Our target was a protein of the DUF4411 family, from Bacillota.

Target sequence: MVNEKYLLDANSFVTPYQNYYPFDFVPAYWRQLEPLLKQDNISVMDVVRDEILKGGDKLTEWIMAIEGINILDRRDPKILESYTRVLKFIQDSPFYNDKALRVWSDASVADPWLIAAASAYGYVIVTIESGAGKINPKTPSGRPKIPDIARIMGVRCENLFYFIRKTGIKFT

The site was a largely helical surface with loops at its edges. It offered the hydrophobic side chains of Pro77, Leu80, Tyr83, Leu87, Leu101 and Trp113, among charged residues such as Arg75, Glu81, Asp98 and Arg102. We began with a 63-residue minibinder that laid two helices against it.

Starting design: MRRRRRTRAEREEIYRQLERAKRELERLFRESQAGGGSAAIERALDAALARLHRLFRALVDPR

Backbone model:
Amino acid sequence: MVNEKYLLDANSFVTPYQNYYPFDFVPAYWRQLEPLLKQDNISVMDVVRDEILKGGDKLTEWIMAIEGINILDRRDPKILESYTRVLKFIQDSPFYNDKALRVWSDASVADPWLIAAASAYGYVIVTIESGAGKINPKTPSGRPKIPDIARIMGVRCENLFYFIRKTGIKFT
Amino acid sequence: MRRRRRTRAEREEIYRQLERAKRELERLFRESQAGGGSAAIERALDAALARLHRLFRALVDPR
Repeated sequence: MVNEKYLLDANSFVTPYQNYYPFDFVPAYWRQLEPLLKQDNISVMDVVRDEILKGGDKLTEWIMAIEGINILDRRDPKILESYTRVLKFIQDSPFYNDKALRVWSDASVADPWLIAAASAYGYVIVTIESGAGKINPKTPSGRPKIPDIARIMGVRCENLFYFIRKTGIKFT
Repeated sequence: MRRRRRTRAEREEIYRQLERAKRELERLFRESQAGGGSAAIERALDAALARLHRLFRALVDPR
């Protein structure tokens, strides 16, 4: 069995916190996730951590208290090389308009950084995001989706339930 | 759909500046790893990253 490496997007923290496993109702989820984030095969991109920190809520407090999270640095040259390939693909693609590149070239937008880091270091991206379905060059999209661009870059995406199953988080 | 107004020569200059920004980031990152980070190196890394982003946005913004 090959140990997979996981890179979680921001909504892989925010959506469970808000909708499925609030701290007051399901604290056991967060107690089990905390040690997993310290494992060598599970990482968080720095822009994702920064996005979570902006919430200023219990989720922010929880992630700030964890010592030893594997935080990937977007200034890493291998990540930057992949990041420029992601943005250049968006620029050159007939399926994406100028708004798409403007959105994804914002330094605080995590999506292209996640794909870049996963491409550079062999992570599976954990995301709740779905692909856009059919994309038509006659009506180019201004909103690239992580699964669509990740597939082009040879990066796998899996949902949160896949991650929960693979890491052994249990309820009850 | 918006048409771009950048000339070929203008795009080539932006790409040349992108390559310089990437090389500077690589140099600074290696210095940070080799000798441990300093506040000056961290500021230079952040400035170089900010320049790289401005160059990408320049490819899509009108002149």

Every structure and outcome that follows was computed, and none was measured. Each round changed the current lead, initially this starting design, and was compared with it.

## Round 1: Phe56

We changed Phe56, in the binder's second helix, to Arg, and predicted affinity fell. The phenyl ring had rested against the target's Thr84 and Leu87. With arginine, the complex could not be modelled reliably, so there were no new contacts to read. A charged group was probably a poor match for that greasy patch. We kept phenylalanine.

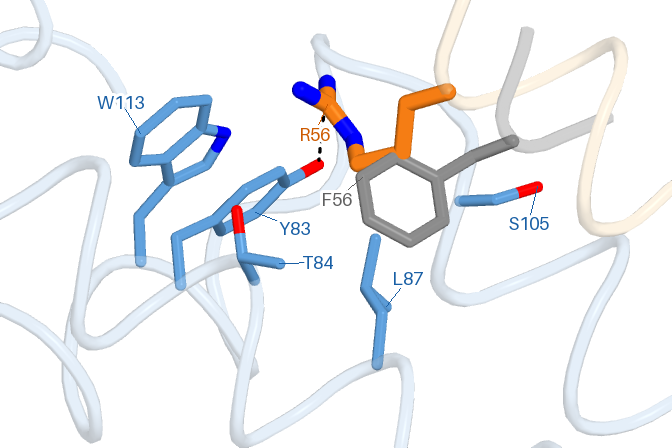
Phe56 to Arg near the target's Tyr83, Thr84 and Leu87, with the old side chain gray, the new one orange and target residues blue. Dashes in these pictures mark polar contacts in a single prediction; a bond that most other predictions lack is treated as absent in the text.

## Round 2: Phe56 again

Next came Phe56 to Met, which left predicted affinity about where it was. Methionine stayed against the target's Thr84 and traded Leu87 for Tyr83, while a few hydrogen bonds shifted elsewhere. A flexible hydrophobic chain could apparently stand in for the ring, but it gave us no reason to change the lead.

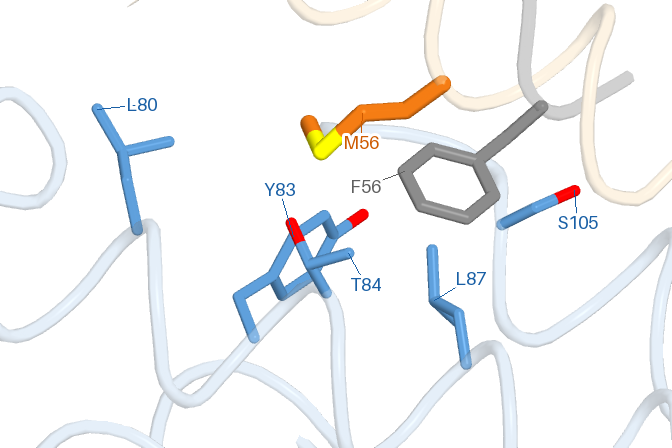
Phe56 to Met, with the target's Tyr83, Thr84 and Leu87.

## Round 3: Arg2 and Arg4

Arg2 to His and Arg4 to Phe together made no real difference in silico. Both positions lay in the binder's N-terminal loop, and neither engaged the target consistently before or after, which likely explained the indifference. The lead stood.

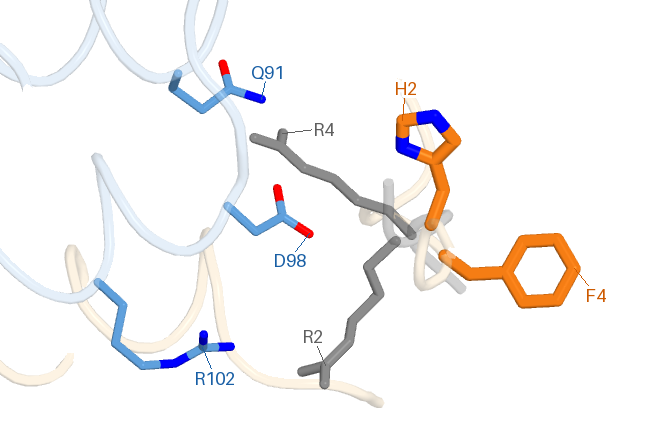
Arg2 to His and Arg4 to Phe, with the target's Gln91, Asp98 and Arg102.

## Round 4: Leu49 and Leu59

With Leu49 to Arg and Leu59 to Met, both in the second helix, the design was a far poorer predicted binder. Leu49 had nestled against the target's Arg74 and Trp113, whereas Leu59 had no regular partner. The variant gave no trustworthy binding arrangement. Replacing hydrophobic packing with a positive charge beside a target arginine seemed the likelier culprit, though the pair was never separated. We dropped both.

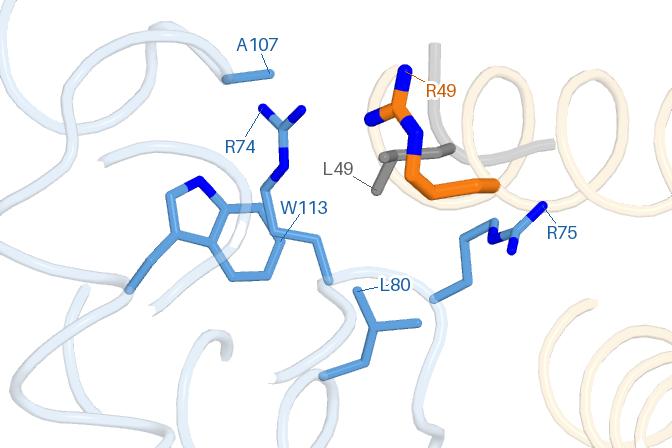
Leu49 to Arg, with the target's Arg74, Arg75 and Trp113.

## Round 5: Arg2

Arg2 to Tyr left the modelled interaction essentially unchanged. Like arginine, tyrosine formed no lasting contact from this loop position. The binder's Arg5 did pick up the target's Asp98 and the backbone of Gln91, but without evident benefit, so we stayed with the lead.

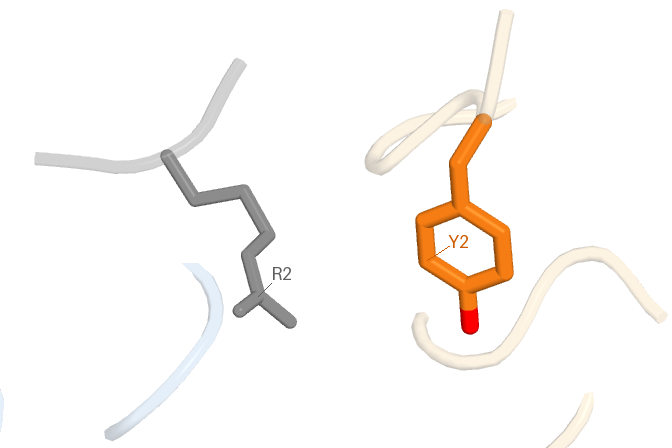
Arg2 to Tyr, with the old binder laid onto the new pose and no target residue close enough to draw.

## Round 6: Phe29 and Arg57

Phe29 to Trp, combined with Arg57 to Gln, outperformed the lead in silico. In the first helix, Phe29 had covered the target's Arg75, Asp76 and Pro77, and the larger indole extended that coverage to Asp73. In the second, glutamine kept arginine's hydrogen bond to the backbone of the target's Arg102 and added one to Ser105. Broader packing or the added polar contact could each have contributed. This design became the current lead.

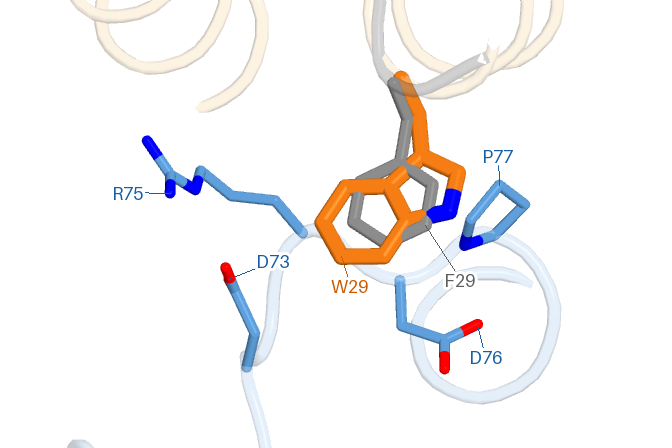
Phe29 to Trp, with the target's Asp73, Arg75, Asp76 and Pro77.

## Round 7: Arg8

After Arg8 to Ala, predicted affinity held steady. This first-helix position had no persistent contact with the target in either form, so shortening it presumably cost the interface nothing. We did not carry it forward.

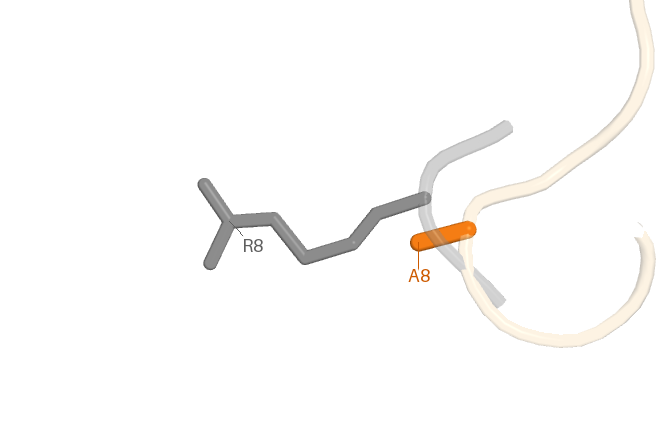
Arg8 to Ala, with no target residue near enough to be shown.

## Round 8: Lys22 and Gln57

When Lys22 went to Gln and Gln57 to Thr, the modelled interaction got weaker. From the first helix, Lys22 had formed a salt bridge with the target's Glu81 and a hydrogen bond with Thr84; neutral glutamine merely grazed them. Threonine, probably too short, lost the hydrogen bonds to the target's Ser105 and Arg102 backbone. Either loss could have mattered, and we kept neither substitution.

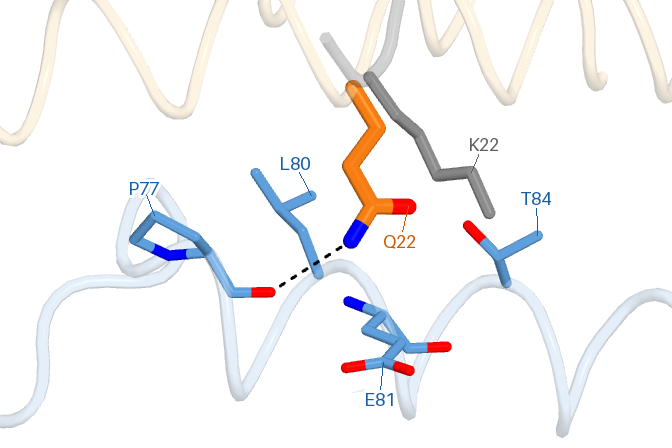
Lys22 to Gln, with the target's Leu80, Glu81 and Thr84.

## Round 9: Leu52

On its own, Leu52 to Ile made a better predicted binder. From the second helix, leucine had touched the target's Leu80 and Tyr83, while isoleucine touched only Leu80. The contacts therefore did not explain the gain. Branching closer to the backbone may simply have fitted the space better. Ile52 joined the current lead.

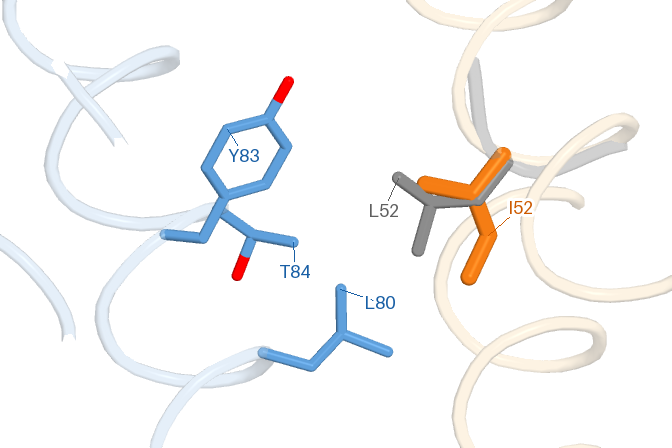
Leu52 to Ile, with the target's Leu80, Tyr83 and Thr84.

## Round 10: Arg11 and Leu45

The pairing of Arg11 to Thr with Leu45 to Phe underperformed in silico. In the first helix, Arg11 had only brushed the target's Gln91, and threonine lost even that. In the second, phenylalanine leaned on the target's Arg75 as leucine had, but the binder's Leu25 came away from Arg75 and its Leu49 from Trp113. The rigid ring may have disturbed its neighbours, though we could not isolate that. The lead stayed as it was.

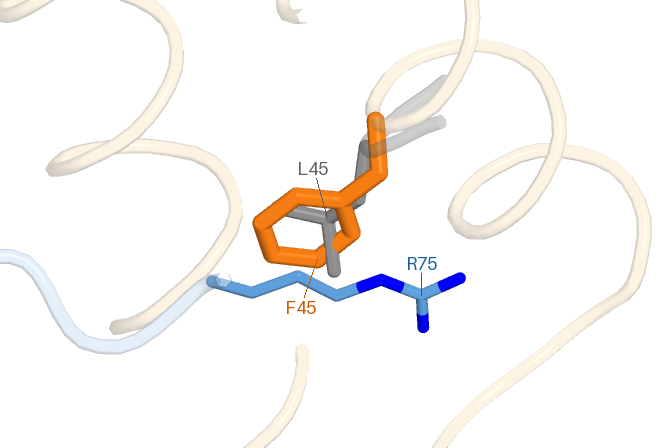
Leu45 to Phe, beside the target's Arg75.

## Round 11: Asp61

We then tried Asp61 to Asn, with little effect on predicted affinity. In the current lead, this C-terminal loop residue only skimmed the target's Arg102, and asparagine let go of it. The binder's Glu19 also came near the target's like-charged Glu81. The negative charge at position 61 seemed dispensable, but the lead retained it.

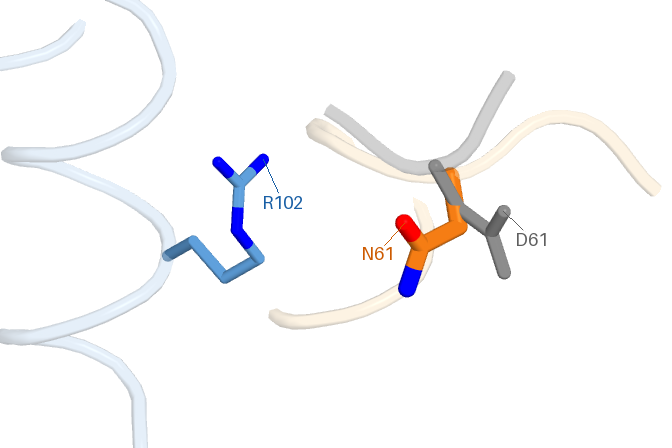
Asp61 to Asn, near the target's Arg102.

## Round 12: Arg5

Arg5 to Pro performed about as well as the lead in silico. Proline gave up the N-terminal loop's salt bridge to the target's Asp98, and some second-helix contacts also disappeared. An exposed ion pair on a mobile loop may have been worth little, since water competes for both charges. Arg5 remained.

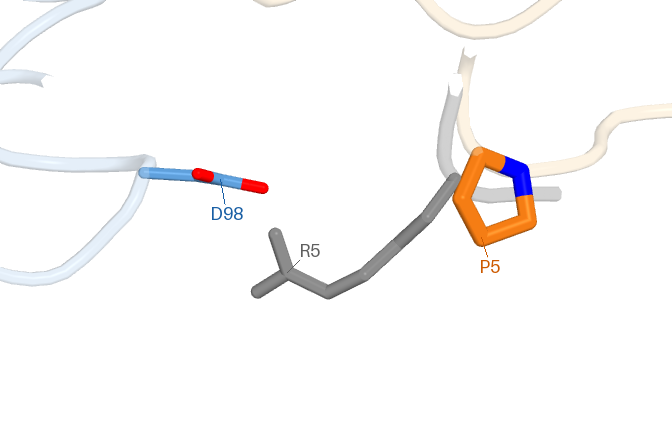
Arg5 to Pro, with the target's Asp98.

## Round 13: Lys22 and Trp29

Lys22 to Tyr and Trp29 to Tyr came together, and predicted affinity fell sharply. Tyr22 hydrogen-bonded to the backbone of the target's Pro77 and lay against Leu80 and Glu81, but lost the salt bridge and the bond to Thr84. Tyr29 no longer reached the target's Asp73. The new contacts apparently could not replace the old, and we discarded the pair.

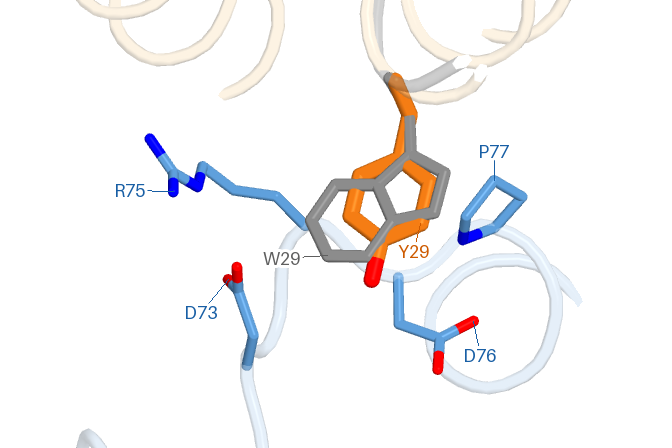
Trp29 to Tyr, with the target's Asp73, Arg75, Asp76 and Pro77.

## Round 14: Arg11 and Lys22

Arg11 to Gln plus Lys22 to His gave a poorer predicted binder. Glutamine kept the same faint touch on the target's Gln91. Histidine, mostly uncharged at neutral pH, sat against the target's Pro77, Leu80 and Glu81 without lysine's salt bridge or hydrogen bond. As in rounds 8 and 13, losing that charge pair accompanied a setback, though always alongside another substitution. The lead held.

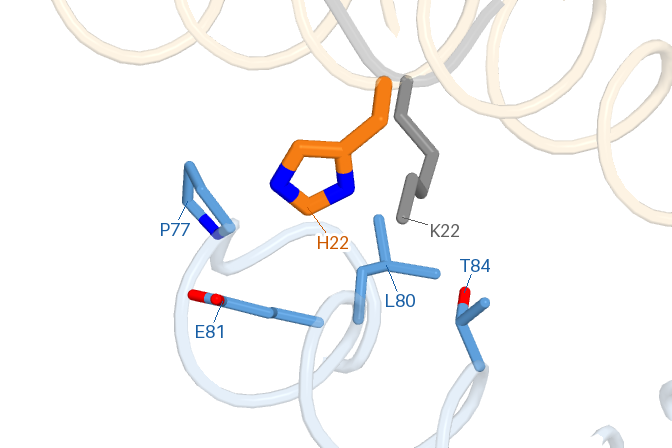
Lys22 to His, with the target's Pro77, Leu80, Glu81 and Thr84.

## Round 15: Glu26 and Gln57

With Glu26 to Arg and Gln57 back to Arg, the modelled interaction was about as strong as before. First-helix position 26 rested on the target's Pro77 with either charge. Arg57 made glutamine's hydrogen bonds to the target's Ser105 and Arg102 backbone. This hinted that Trp29 had mattered more in round 6, although the change at 26 clouded the comparison. We adopted neither substitution.

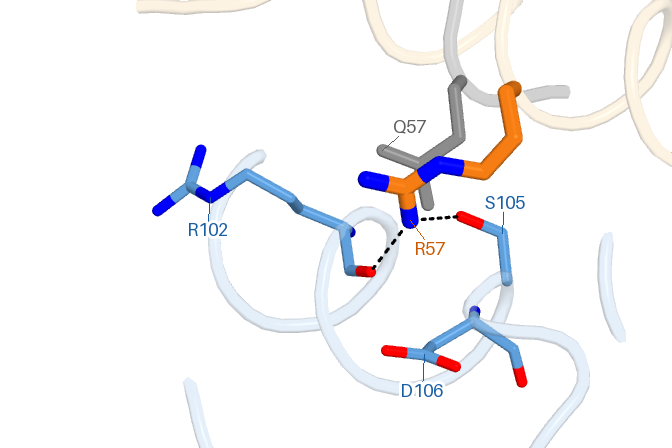
Gln57 to Arg, with the target's Arg102, Ser105 and Asp106.

## Round 16: Asp46

Changing Asp46 to Met, in the second helix, hardly moved predicted affinity. The salt bridge to the target's Arg75 gave way to packing against the same residue. Arginine offers a hydrocarbon stem and a flat face as well as a charge, so the exchange may have been even, especially with the binder's Glu42 still paired to it. We kept Asp46.

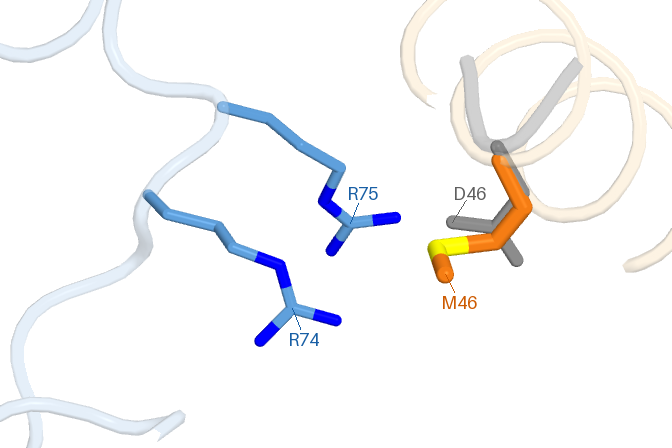
Asp46 to Met, with the target's Arg74 and Arg75.

## Round 17: Glu42 and Phe56

Glu42 to Val together with Phe56 to Leu underperformed badly in silico. In the second helix, valine gave up glutamate's salt bridge and scarcely reached the target's Arg75. Leucine traded the target's Leu87 for Tyr83, and the binder's Lys22 lost hold of Thr84. Methionine had made the same trade harmlessly in round 2, which cast suspicion on the lost salt bridge, but leucine's shape could also have mattered. Both were set aside.

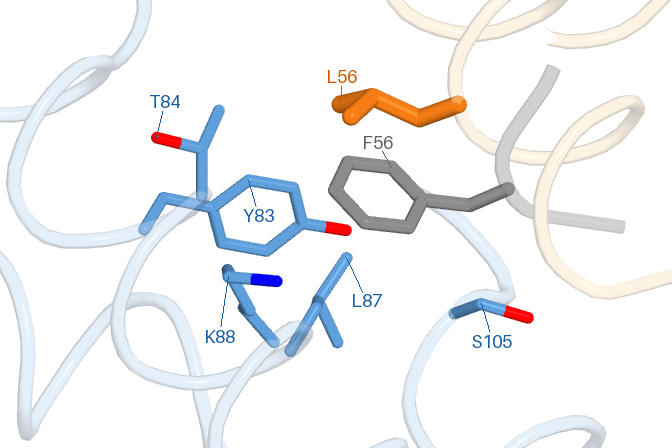
Phe56 to Leu, with the target's Tyr83, Thr84 and Leu87.

## Round 18: Ile52 and Val60

For Ile52 to Phe with Val60 to Arg, the modelled interaction got much weaker. Phenylalanine still met the target's Leu80. Val60, late in the second helix, had fitted against the target's Asp98, Leu101 and Arg102, its backbone hydrogen-bonded to Arg102; arginine retained only Leu101. The binder's Arg5 and Tyr15 lost contacts too. Extra bulk at either position, or charge repulsion with Arg102, may have shifted the binder. The lead was unchanged.

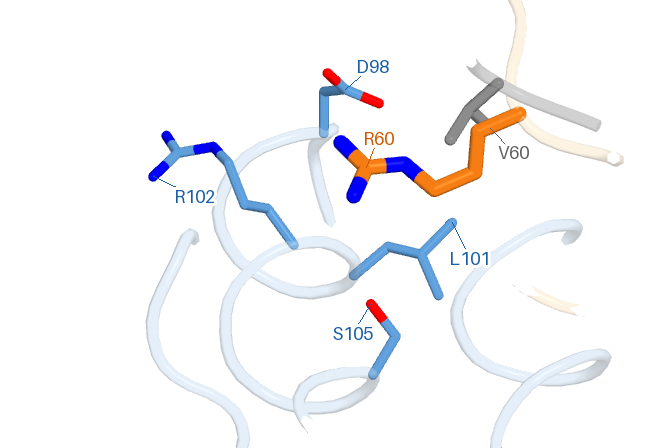
Val60 to Arg, with the old binder laid onto the new pose and the target's Asp98, Leu101 and Arg102 drawn.

## Round 19: Leu45 and Asp61

Leu45 was changed to Met and Asp61 to Glu, and predicted affinity rose. Methionine lay against the target's Arg75, just as leucine had, while glutamate lost aspartate's marginal contact with Arg102. The contacts offered no clear explanation. A flexible chain might have followed Arg75 more closely, but neither substitution was tested alone. Both entered the current lead.

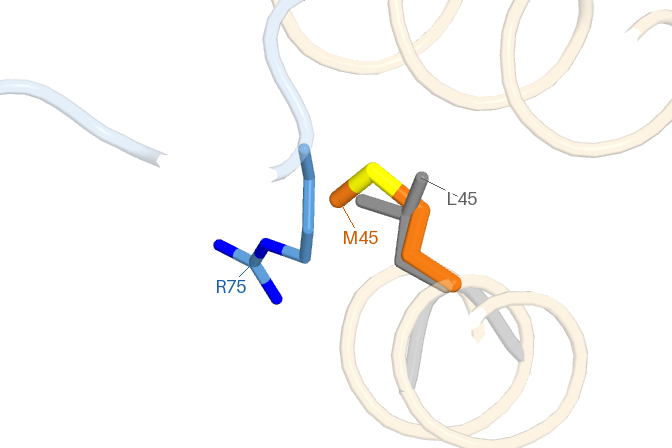
Leu45 to Met, beside the target's Arg75.

## The overall best design

The design from round 19 was the best overall, a far better predicted binder than the start, with a confidently modelled interface. It carried Phe29 to Trp, Leu45 to Met, Leu52 to Ile, Arg57 to Gln and Asp61 to Glu.

Final design: MRRRRRTRAEREEIYRQLERAKRELERLWRESQAGGGSAAIERAMDAALARIHRLFQALVEPR

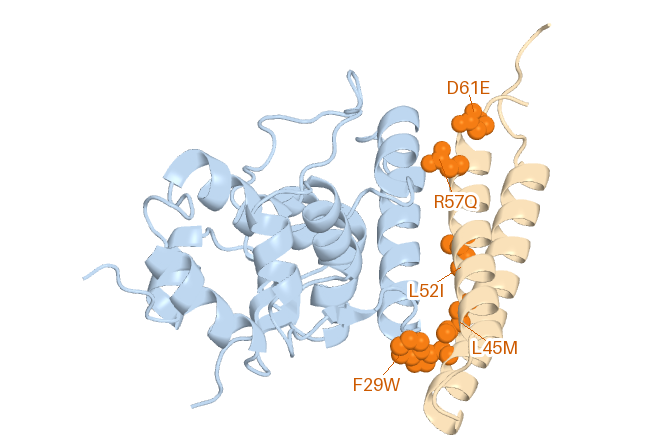
The whole final complex, with the target pale blue, the binder pale orange and side chains that differ from the start as orange spheres.

So what did this target want? Around its Arg75, the predictions favored a broad aromatic at binder position 29, a flexible hydrophobic chain at 45 and an acid at 42, while 46 accepted either aspartate or methionine. At its Glu81 and Thr84, they favored lysine at binder position 22. Most of these preferences were inferred from paired substitutions.

Along the binder's second helix, they favored leucine at 49, isoleucine at 52, phenylalanine or methionine at 56, and compact valine at 60. Position 57 suited glutamine or arginine, long enough to hydrogen-bond to the target's Ser105 and Arg102 backbone. The binder's Leu25 and His53 also sat in the interface but were never varied, and positions 2, 4, 5 and 8 tolerated what was tried.

The predictions argued against arginine at binder position 56 and, less directly, at 49 and 60. They also cautioned against phenylalanine at 45 or 52, and against giving up the salt bridges made by the binder's Lys22 and Glu42.